Fitting a nanobody to the helix and strand of a copper chaperone

A surface made of small alanines, flexible polar side chains and exposed backbone is a difficult thing to grip. It offers little greasy area to bury, and any polar group that a binder covers gives up water and needs a partner in return. That was the problem posed by a helix, a strand and their adjoining loops on a copper chaperone from Gammaproteobacteria.

The target sequence was: MKVQLNVTGMTCNHCISMVNKAIAALQADAKVTADLALQQVSVESRLTAEEIIAALDDAGYPATER

The starting binder, a nanobody of 124 residues, was: QVQLQESGGGLVQTGGSLRLSCKASGRISSISVMAWSRQAPGKQREFVASILWGDGSTYYSGSVKGRFTVSRDNAKETVYLQMNDLKPEDSAVYYCAAVVLTQSGSIYTTETYWGRGTQVTVSS

Predicted complex (target, then binder):
């Protein structure tokens, strides 16, 4: 399943590592692709958009589905 | 391309301790996160602990927090998992993972490389 998100506050590669950690805590083998210029994230996983957004919000990275 | 070699698994009694090691080799300069995951029979692979390569920040699942410690030898490409107060529910194959962050322009893609795993068995 591929979930595409807008992630405000994602401004550096440290932020990408934090976003990846938040998602990996739910599914360790999830694949994350991030565009820093557009502040967009794509997640290939077994997770729903709701699960991913909740995890990112808890980590301080509010997200909306595109 | 990153290769990972786990070691340190084995059989231990409830309340015991084990220390797992994971040595990374290959193109290690692009590693952003090293992590431990585990998989018990009939269950999905679950996150255990991670350490960020840059600043060394550590993160733990709720089930292992306070009992397990992830650490890194900065002079070596080795990450450790110290497992204390082990319980039968900790029995699993433990996998080391390296998350590589690949950049093309403003696009970053993660790729996760996995070791072959090491069995941990905790007897009652």
């Amino acid at each position: 399943m591929k979930v595409q998100l807008n992630v405000t506050g994602m401004t550096c590669n440290h932020c990408i590592s934090m976003v990846n950690k938040a998602i990996a805590a739910l599914q360790a083998d999830a694949k994350v692709t991030a565009d820093l210029a557009l502040q967009q994230v794509s997640v290939e996983s077994r997770l729903t958009a709701e699960e991913i957004i909740a995890a990112l919000d808890d980590a301080g990275y509010p997200a909306t589905e595109r | 391309q990153v290769q990972l070699q786990e070691s340190g698994g084995g059989l231990v009694q409830t309340g015991g301790s084990l220390r797992l090691s994971c040595k990374a080799s290959g193109r290690i300069s692009s590693i952003s996160v090293m992590a431990w995951s585990r998989q018990a029979p009939g269950k999905q692979r679950e996150f255990v602990a991670s350490i960020l390569w840059g600043d060394g920040s550590t993160y733990y699942s709720g089930s292992v927090k306070g009992r397990f410690t992830v650490s890194r030898d900065n002079a070596k490409e080795t990450v450790y998992l110290q497992m204390n107060d082990l319980k039968p529910e900790d029995s699993a194959v433990y996998y080391c993972a390296a998350v590589v962050l690949t950049q093309s322009g403003s696009i970053y893609t993660t790729e996760t490389y996995w070791g072959r795993g090491t069995q941990v068995t905790v007897s009652s």

Nothing here was measured in an experiment; all structures and binding effects are computational predictions. Residues are numbered sequentially along each chain, without an antibody numbering scheme. Each round mutated the best design so far, called the incumbent, and was compared with it.

Round 1 changed Ser106 to Ile and Tyr108 to Leu in CDR3, the binder's third antigen-binding loop. The starting design could not be placed reliably on the target, so neither old residue had known partners. Predicted binding was essentially unchanged, and the start remained the incumbent. Trading hydroxyl-bearing side chains for aliphatic ones left the placement uncertain.

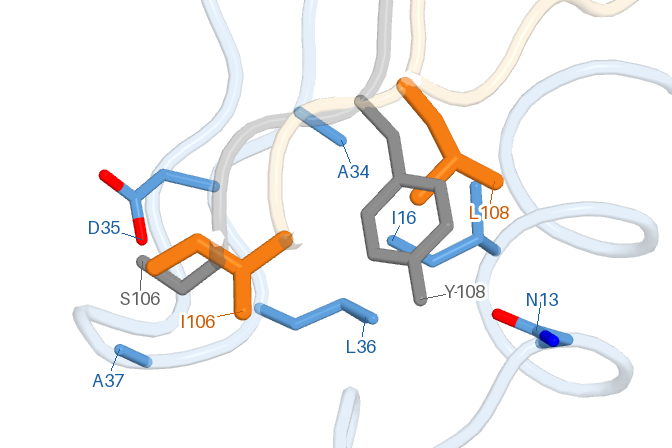
Binder mutations Ser106 to Ile and Tyr108 to Leu near target Asn13, Ile16, Asp35 and Leu36, with old side chains gray, new ones orange and target residues blue. Each close-up shows one of several predicted models, with close polar atoms joined by dashes; a bond that most other predictions lack is treated as absent in the text.

Round 2 changed Ser106 to Tyr and Thr109 to Tyr in the same loop, again with no assignable contacts beforehand. The pair was predicted to be neutral and was not kept. Tyrosine can both bury surface and form hydrogen bonds, but the added rings produced no well-defined complex.

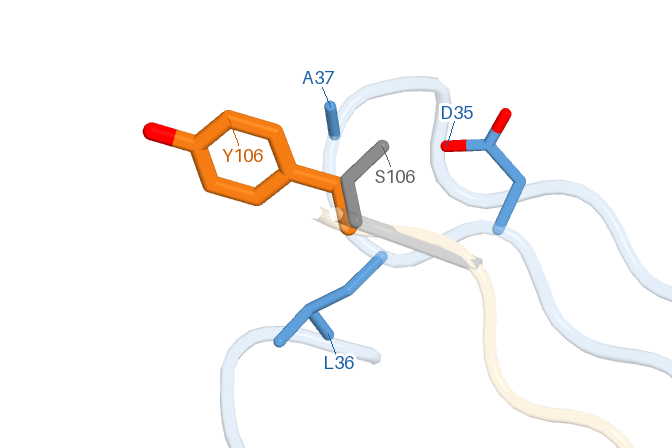
Binder Ser106 to Tyr, with target Asp35, Leu36 and Ala37.

Round 3 changed Tyr108 to Val and Thr110 to Asp, at CDR3 positions whose partners were likewise unknown. The modelled interaction stayed about the same, and the incumbent stood. Removing a ring and adding a negative charge did not settle where the binder sat.

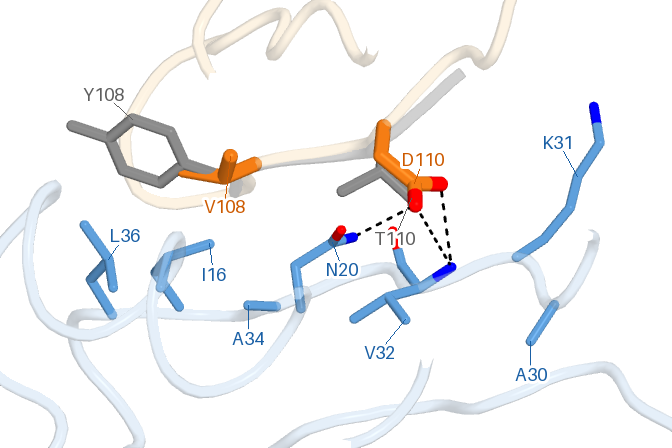
Binder Tyr108 to Val and Thr110 to Asp, near target Ile16, Asn20, Val32 and Leu36.

Round 4 combined Leu52 to Arg in CDR2 with Ile107 to Tyr in CDR3, replacing aliphatic residues that had no established contacts. The predicted effect was negative, and both mutations were dropped. This variant also lacked a dependable orientation, so no contact could explain the loss.

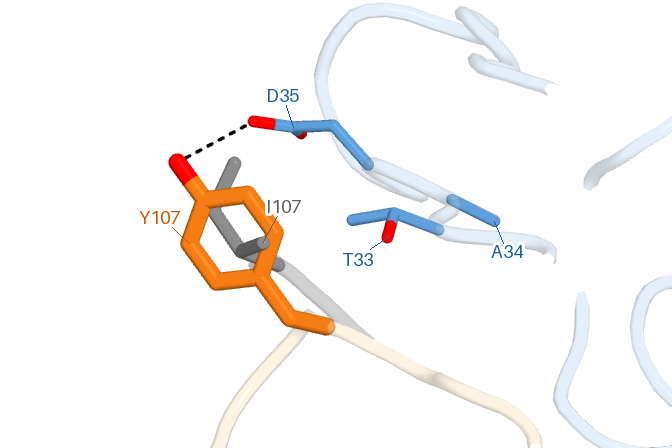
Binder Ile107 to Tyr, beside target Thr33, Ala34 and Asp35.

Round 5 enlarged two CDR3 residues of undetermined contacts, Val99 to Tyr and Thr110 to Trp. Predicted binding was reduced, leaving the start in place. The rings may have been hard to accommodate, although without a trustworthy complex that was only a guess.

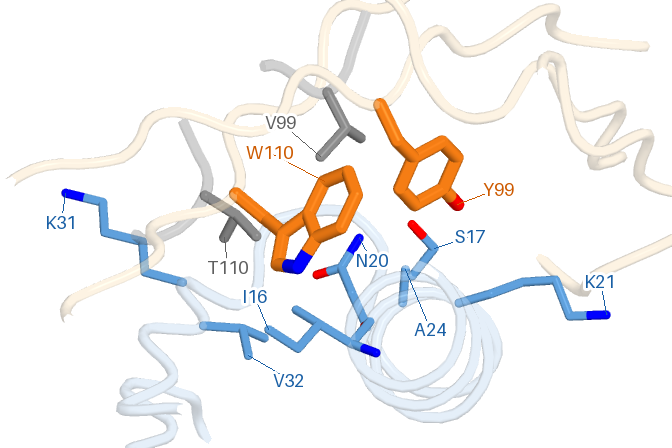
Binder Val99 to Tyr and Thr110 to Trp, near target Asn20, Lys21, Ala24 and Val32.

Round 6 changed Val33 to Ile in CDR1, where the valine had no known partner either. The modelled interaction got much stronger, and this variant became the incumbent. The binder now took up a defined position, with Ile33 resting against Asn20 and Lys21 of the target helix. As the only mutation, it owned the gain. Isoleucine is valine with one more methylene group, and the extra reach probably gave a closer fit to the hydrocarbon parts of these polar residues. Even a lysine offers nonpolar surface along its stalk.

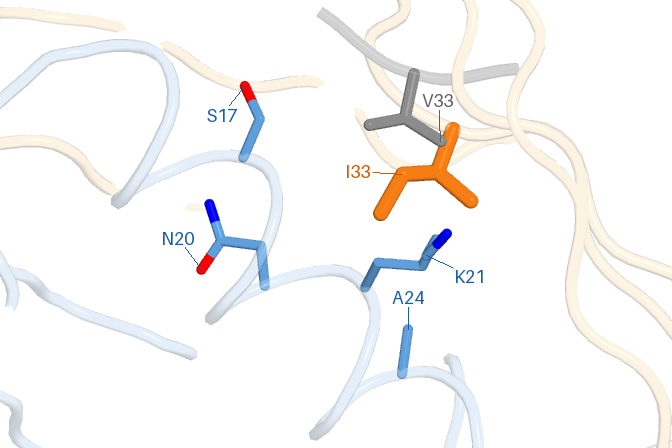
Binder Val33 to Ile, with target Ser17, Asn20, Lys21 and Ala24.

Round 7 changed Ile31 to Asp in CDR1 and Thr109 to Ile in CDR3. Ile31 had made no persistent contact, while Thr109 had grazed Lys31, Val32 and Thr33 of the target strand. The pair was predicted to be beneficial, and both mutations were carried forward. Asp31 only brushed target Ser17, whereas Ile109 packed against target Thr33. Isoleucine keeps the beta branching of threonine, which suits extended backbone, and adds nonpolar surface. That made it a plausible source of the gain, but the two mutations were not separated.

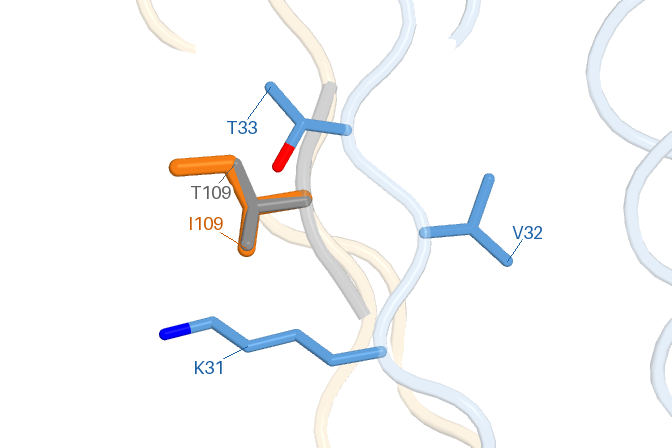
Binder Thr109 to Ile, alongside target Lys31, Val32 and Thr33.

Round 8 changed Val99 to Tyr and Leu101 to Phe in CDR3. Val99 had lightly touched target Ala24 and Ala28, and Leu101 had just reached target Ile16 and Asn20. Predicted binding was greatly reduced, and the incumbent was retained. The variant could no longer be placed with confidence. A light contact need not mean spare room, and one or both rings probably crowded the helix.

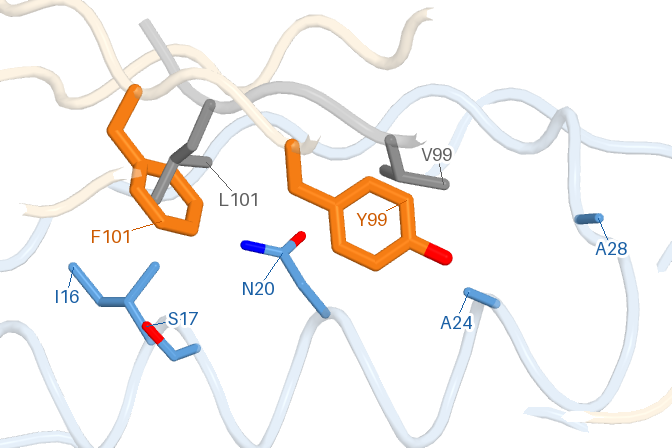
Binder Val99 to Tyr and Leu101 to Phe, near target Ile16, Asn20, Ala24 and Ala28.

Round 9 shortened two CDR3 side chains, Ile107 to Val and Ile109 to Ala, which had rested on target Asp35 and Thr33 respectively. The change was predicted to be deleterious and was discarded. Val107 still lay against Asp35, but Ala109 only skimmed target Val32 and Thr33. Binder Leu101 gained packing with target Ile16, apparently too little to offset the thinner cover over the strand.

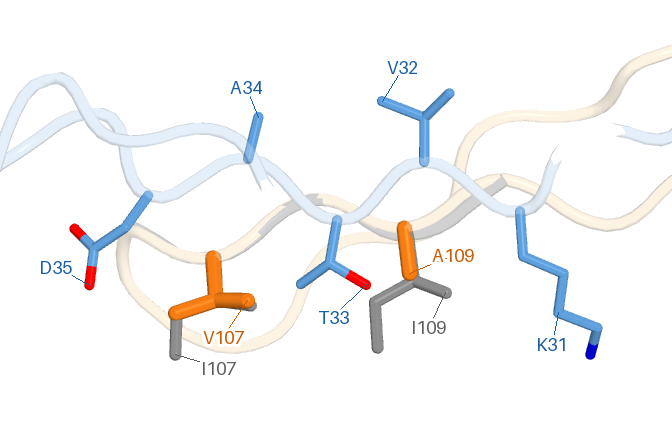
Binder Ile107 to Val and Ile109 to Ala, along target residues Lys31 through Asp35.

Round 10 changed Tyr59 to Arg in CDR2 and Val99 to Ala in CDR3. The tyrosine had lain on target Ala25, with the valine marginally touching target Ala24 and Ala28. The predicted effect was strongly negative, so neither was kept. Arg59 still reached Ala25, but Ala99 had no lasting contact, and binder Thr112 lost its packing on Ala28. Alanine may have left a gap near the end of the helix, and a charged arginine may have been a poor cover for a methyl group.

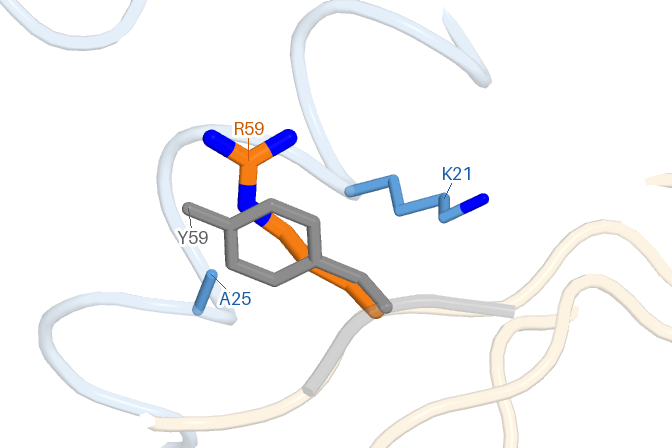
Binder Tyr59 to Arg, with target Lys21 and Ala25.

Round 11 changed Ser32 to Thr in CDR1, where the serine made no consistent contact. Predicted binding was effectively unchanged, and serine stayed. Threonine did not engage the target either, so its extra methyl group presumably had nothing to bury, despite being next in sequence to Ile33.

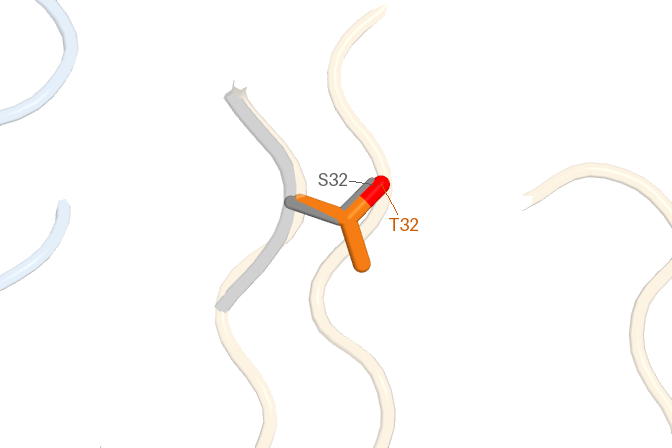
Binder Ser32 to Thr, with no target residue near enough to be drawn.

Round 12 changed Thr58 to Asp and Tyr59 to Phe in CDR2. Thr58 had grazed target Lys21, and Tyr59 had covered target Ala25. Together they were predicted to be neutral, and the incumbent held. Phe59 kept the Ala25 contact, suggesting that the ring mattered more than its hydroxyl. Asp58 remained at the fringe of Lys21, a reminder that nearby opposite charges do not guarantee a useful salt bridge.

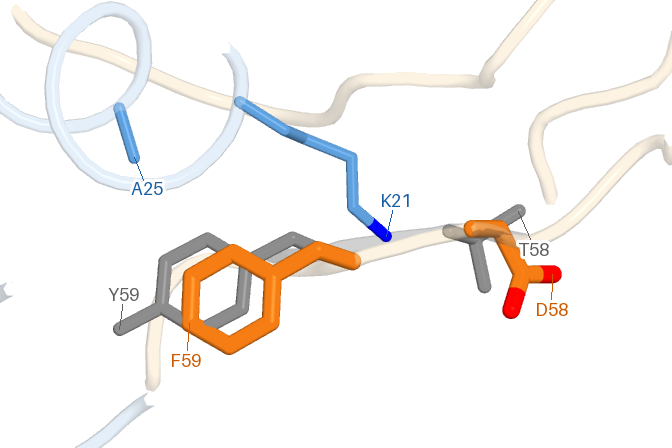
Binder Thr58 to Asp and Tyr59 to Phe, beside target Lys21 and Ala25.

Round 13 paired Tyr59 to Phe with Ile109 to Tyr, replacing the residues that sat on target Ala25 and Thr33. The modelled interaction got weaker, and the pair was set aside. Phe59 again covered Ala25, but Tyr109 made only glancing contact with target Val32 and Thr33. Binder Ser106 lost its packing on target Ala37, while binder Leu101 gained packing on target Ile16. Because Phe59 had been tolerated in round 12, the likelier cause was a poor fit of tyrosine against the strand.

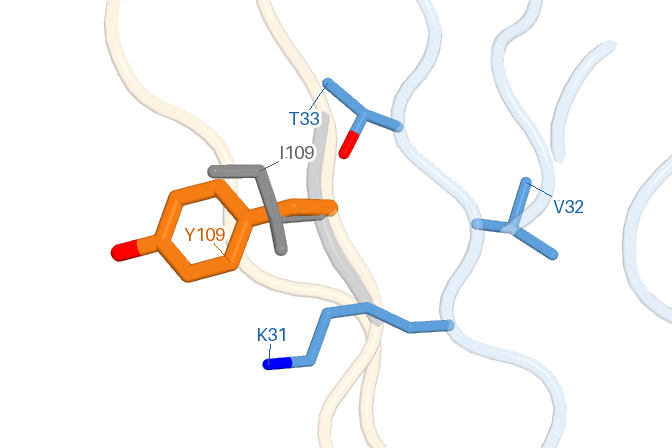
Binder Ile109 to Tyr, with target Lys31, Val32 and Thr33.

Round 14 changed Leu52 to Phe in CDR2 and Thr110 to Leu in CDR3. Leu52 had leaned on target Ser17. Thr110 had hydrogen bonded to the backbone of target Ala30 and Val32, packed against Val32, and paired its own backbone with that residue. The combination was predicted to be severely deleterious and was rejected. No reliable complex remained. Leucine has no hydroxyl to satisfy buried backbone groups, which offered a likely explanation, although the larger ring at position 52 could also have interfered.

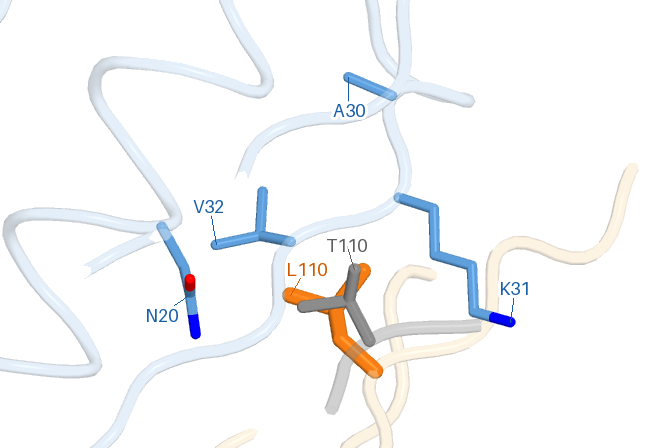
Binder Thr110 to Leu, laid onto the earlier design's pose, with target Asn20, Ala30, Lys31 and Val32.

Round 15 changed Val99 to Leu and Ile107 to Leu in CDR3. Val99 had been in slight contact with target Ala24 and Ala28, and Ile107 had packed against target Asp35. Predicted binding was sharply reduced, and the incumbent stayed. Leu99 merely brushed Ala24, while Leu107 spread over target Thr33 and Asp35. Binder Asp31, Tyr59 and Leu101 gained contacts with the helix, but Ile109 lost its packing on Thr33, and Thr110 and Thr112 lost hydrogen bonds to the backbone of target Ala30 and Ala28 respectively. Both mutations moved the side-chain branch outward, which may have shifted CDR3 away from those backbone groups.

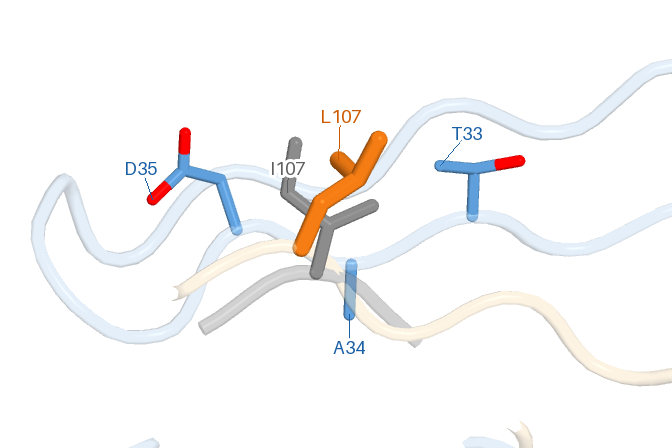
Binder Ile107 to Leu, next to target Thr33, Ala34 and Asp35.

Round 16 changed Asp31 to Leu in CDR1 and Val99 to Ile in CDR3. The old contacts were faint, Asp31 with target Ser17 and Val99 with target Ala24 and Ala28. Predicted binding was improved, and the variant became the incumbent. Leu31 packed against target Asn13 and made a backbone hydrogen bond to Ser17, and Ile99 settled onto Ala28. Binder Tyr108 gave up a hydrogen bond to Asn13. Isoleucine probably added reach while preserving the branching of valine, and Leu31 covered more of the helix, so either or both could have supplied the gain.

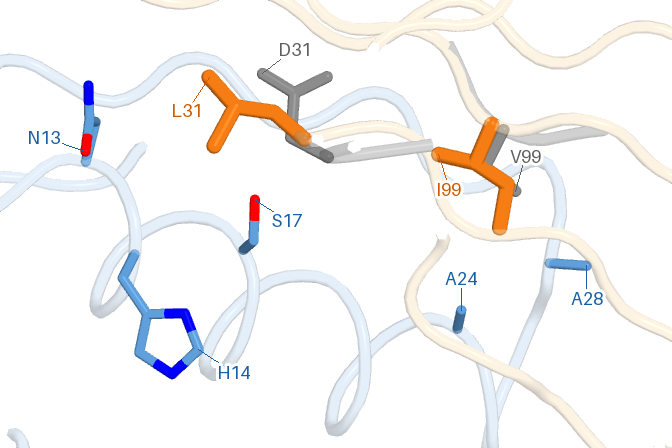
Binder Asp31 to Leu and Val99 to Ile, with target Asn13, His14, Ser17, Ala24 and Ala28.

Round 17 changed Leu52 to Gly in CDR2, removing a side chain that had rested on target Ser17. The predicted effect was negative, and leucine was retained. Gly52 made no steady contact, and binder Leu31 lost its backbone hydrogen bond to Ser17, although binder Tyr108 regained its bond to target Asn13. Lost packing and a more flexible loop were likely causes. Arginine and phenylalanine at this position had also been in variants with reduced predicted binding, though each came with another mutation.

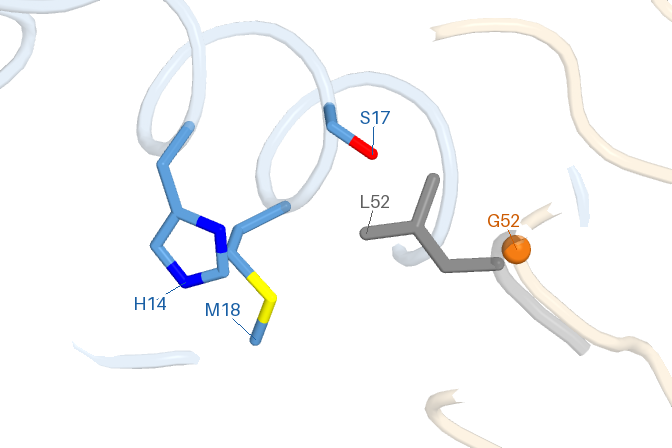
Binder Leu52 to Gly, near target His14, Ser17 and Met18.

The best design overall came from round 16. It differed from the start by Ile31 to Leu, Val33 to Ile, Val99 to Ile and Thr109 to Ile, and it had far better predicted binding and a confidently modelled interface.

Its sequence was: QVQLQESGGGLVQTGGSLRLSCKASGRISSLSIMAWSRQAPGKQREFVASILWGDGSTYYSGSVKGRFTVSRDNAKETVYLQMNDLKPEDSAVYYCAAIVLTQSGSIYITETYWGRGTQVTVSS

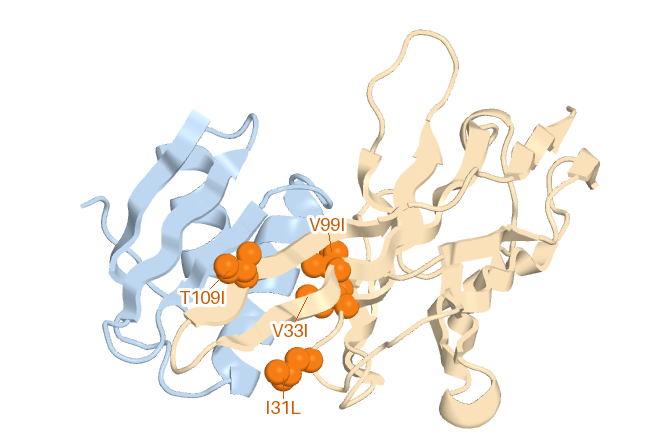
The whole final complex, with the target pale blue, the binder pale orange and the side chains that differ from the start as orange spheres.

Along the target helix and the loop after it, the predictions favored medium-sized aliphatic side chains. Binder Ile33 on Asn20 and Lys21, and Leu52 on Ser17, had the clearest support because single mutations tested them. Leu31 on target Asn13 and Ile99 on target Ala28 were favored as a pair. Around these, binder Phe47 and Tyr59 laid their rings on Ala25, framework Trp114 covered target Ala28 and Asp29, and binder Ser57 hydrogen bonded to Lys21.

Along the target strand and its flanking loops, the predictions favored a CDR3 that paired backbone with backbone, joining binder Ser106, Tyr108 and Thr110 to target Leu36, Ala34 and Val32 respectively. Small hydroxyl side chains supplied further hydrogen bonds, from Ser106 to target Asp35 and from Thr110 and Thr112 to the target backbone. Binder Ile107 and Ile109 packed against Asp35 and Thr33, while Tyr108 spanned target Asn13, Ile16 and Leu36.

The predictions disfavored stripping the side chain from binder position 52. They also disfavored variants with tyrosine, alanine or leucine at 99, alanine or tyrosine at 109, or a large hydrophobic residue at 110, although each of these was tested alongside a second mutation. What they favored overall was a modest addition of closely fitting hydrocarbon that left the hydrogen bonds to the target backbone intact.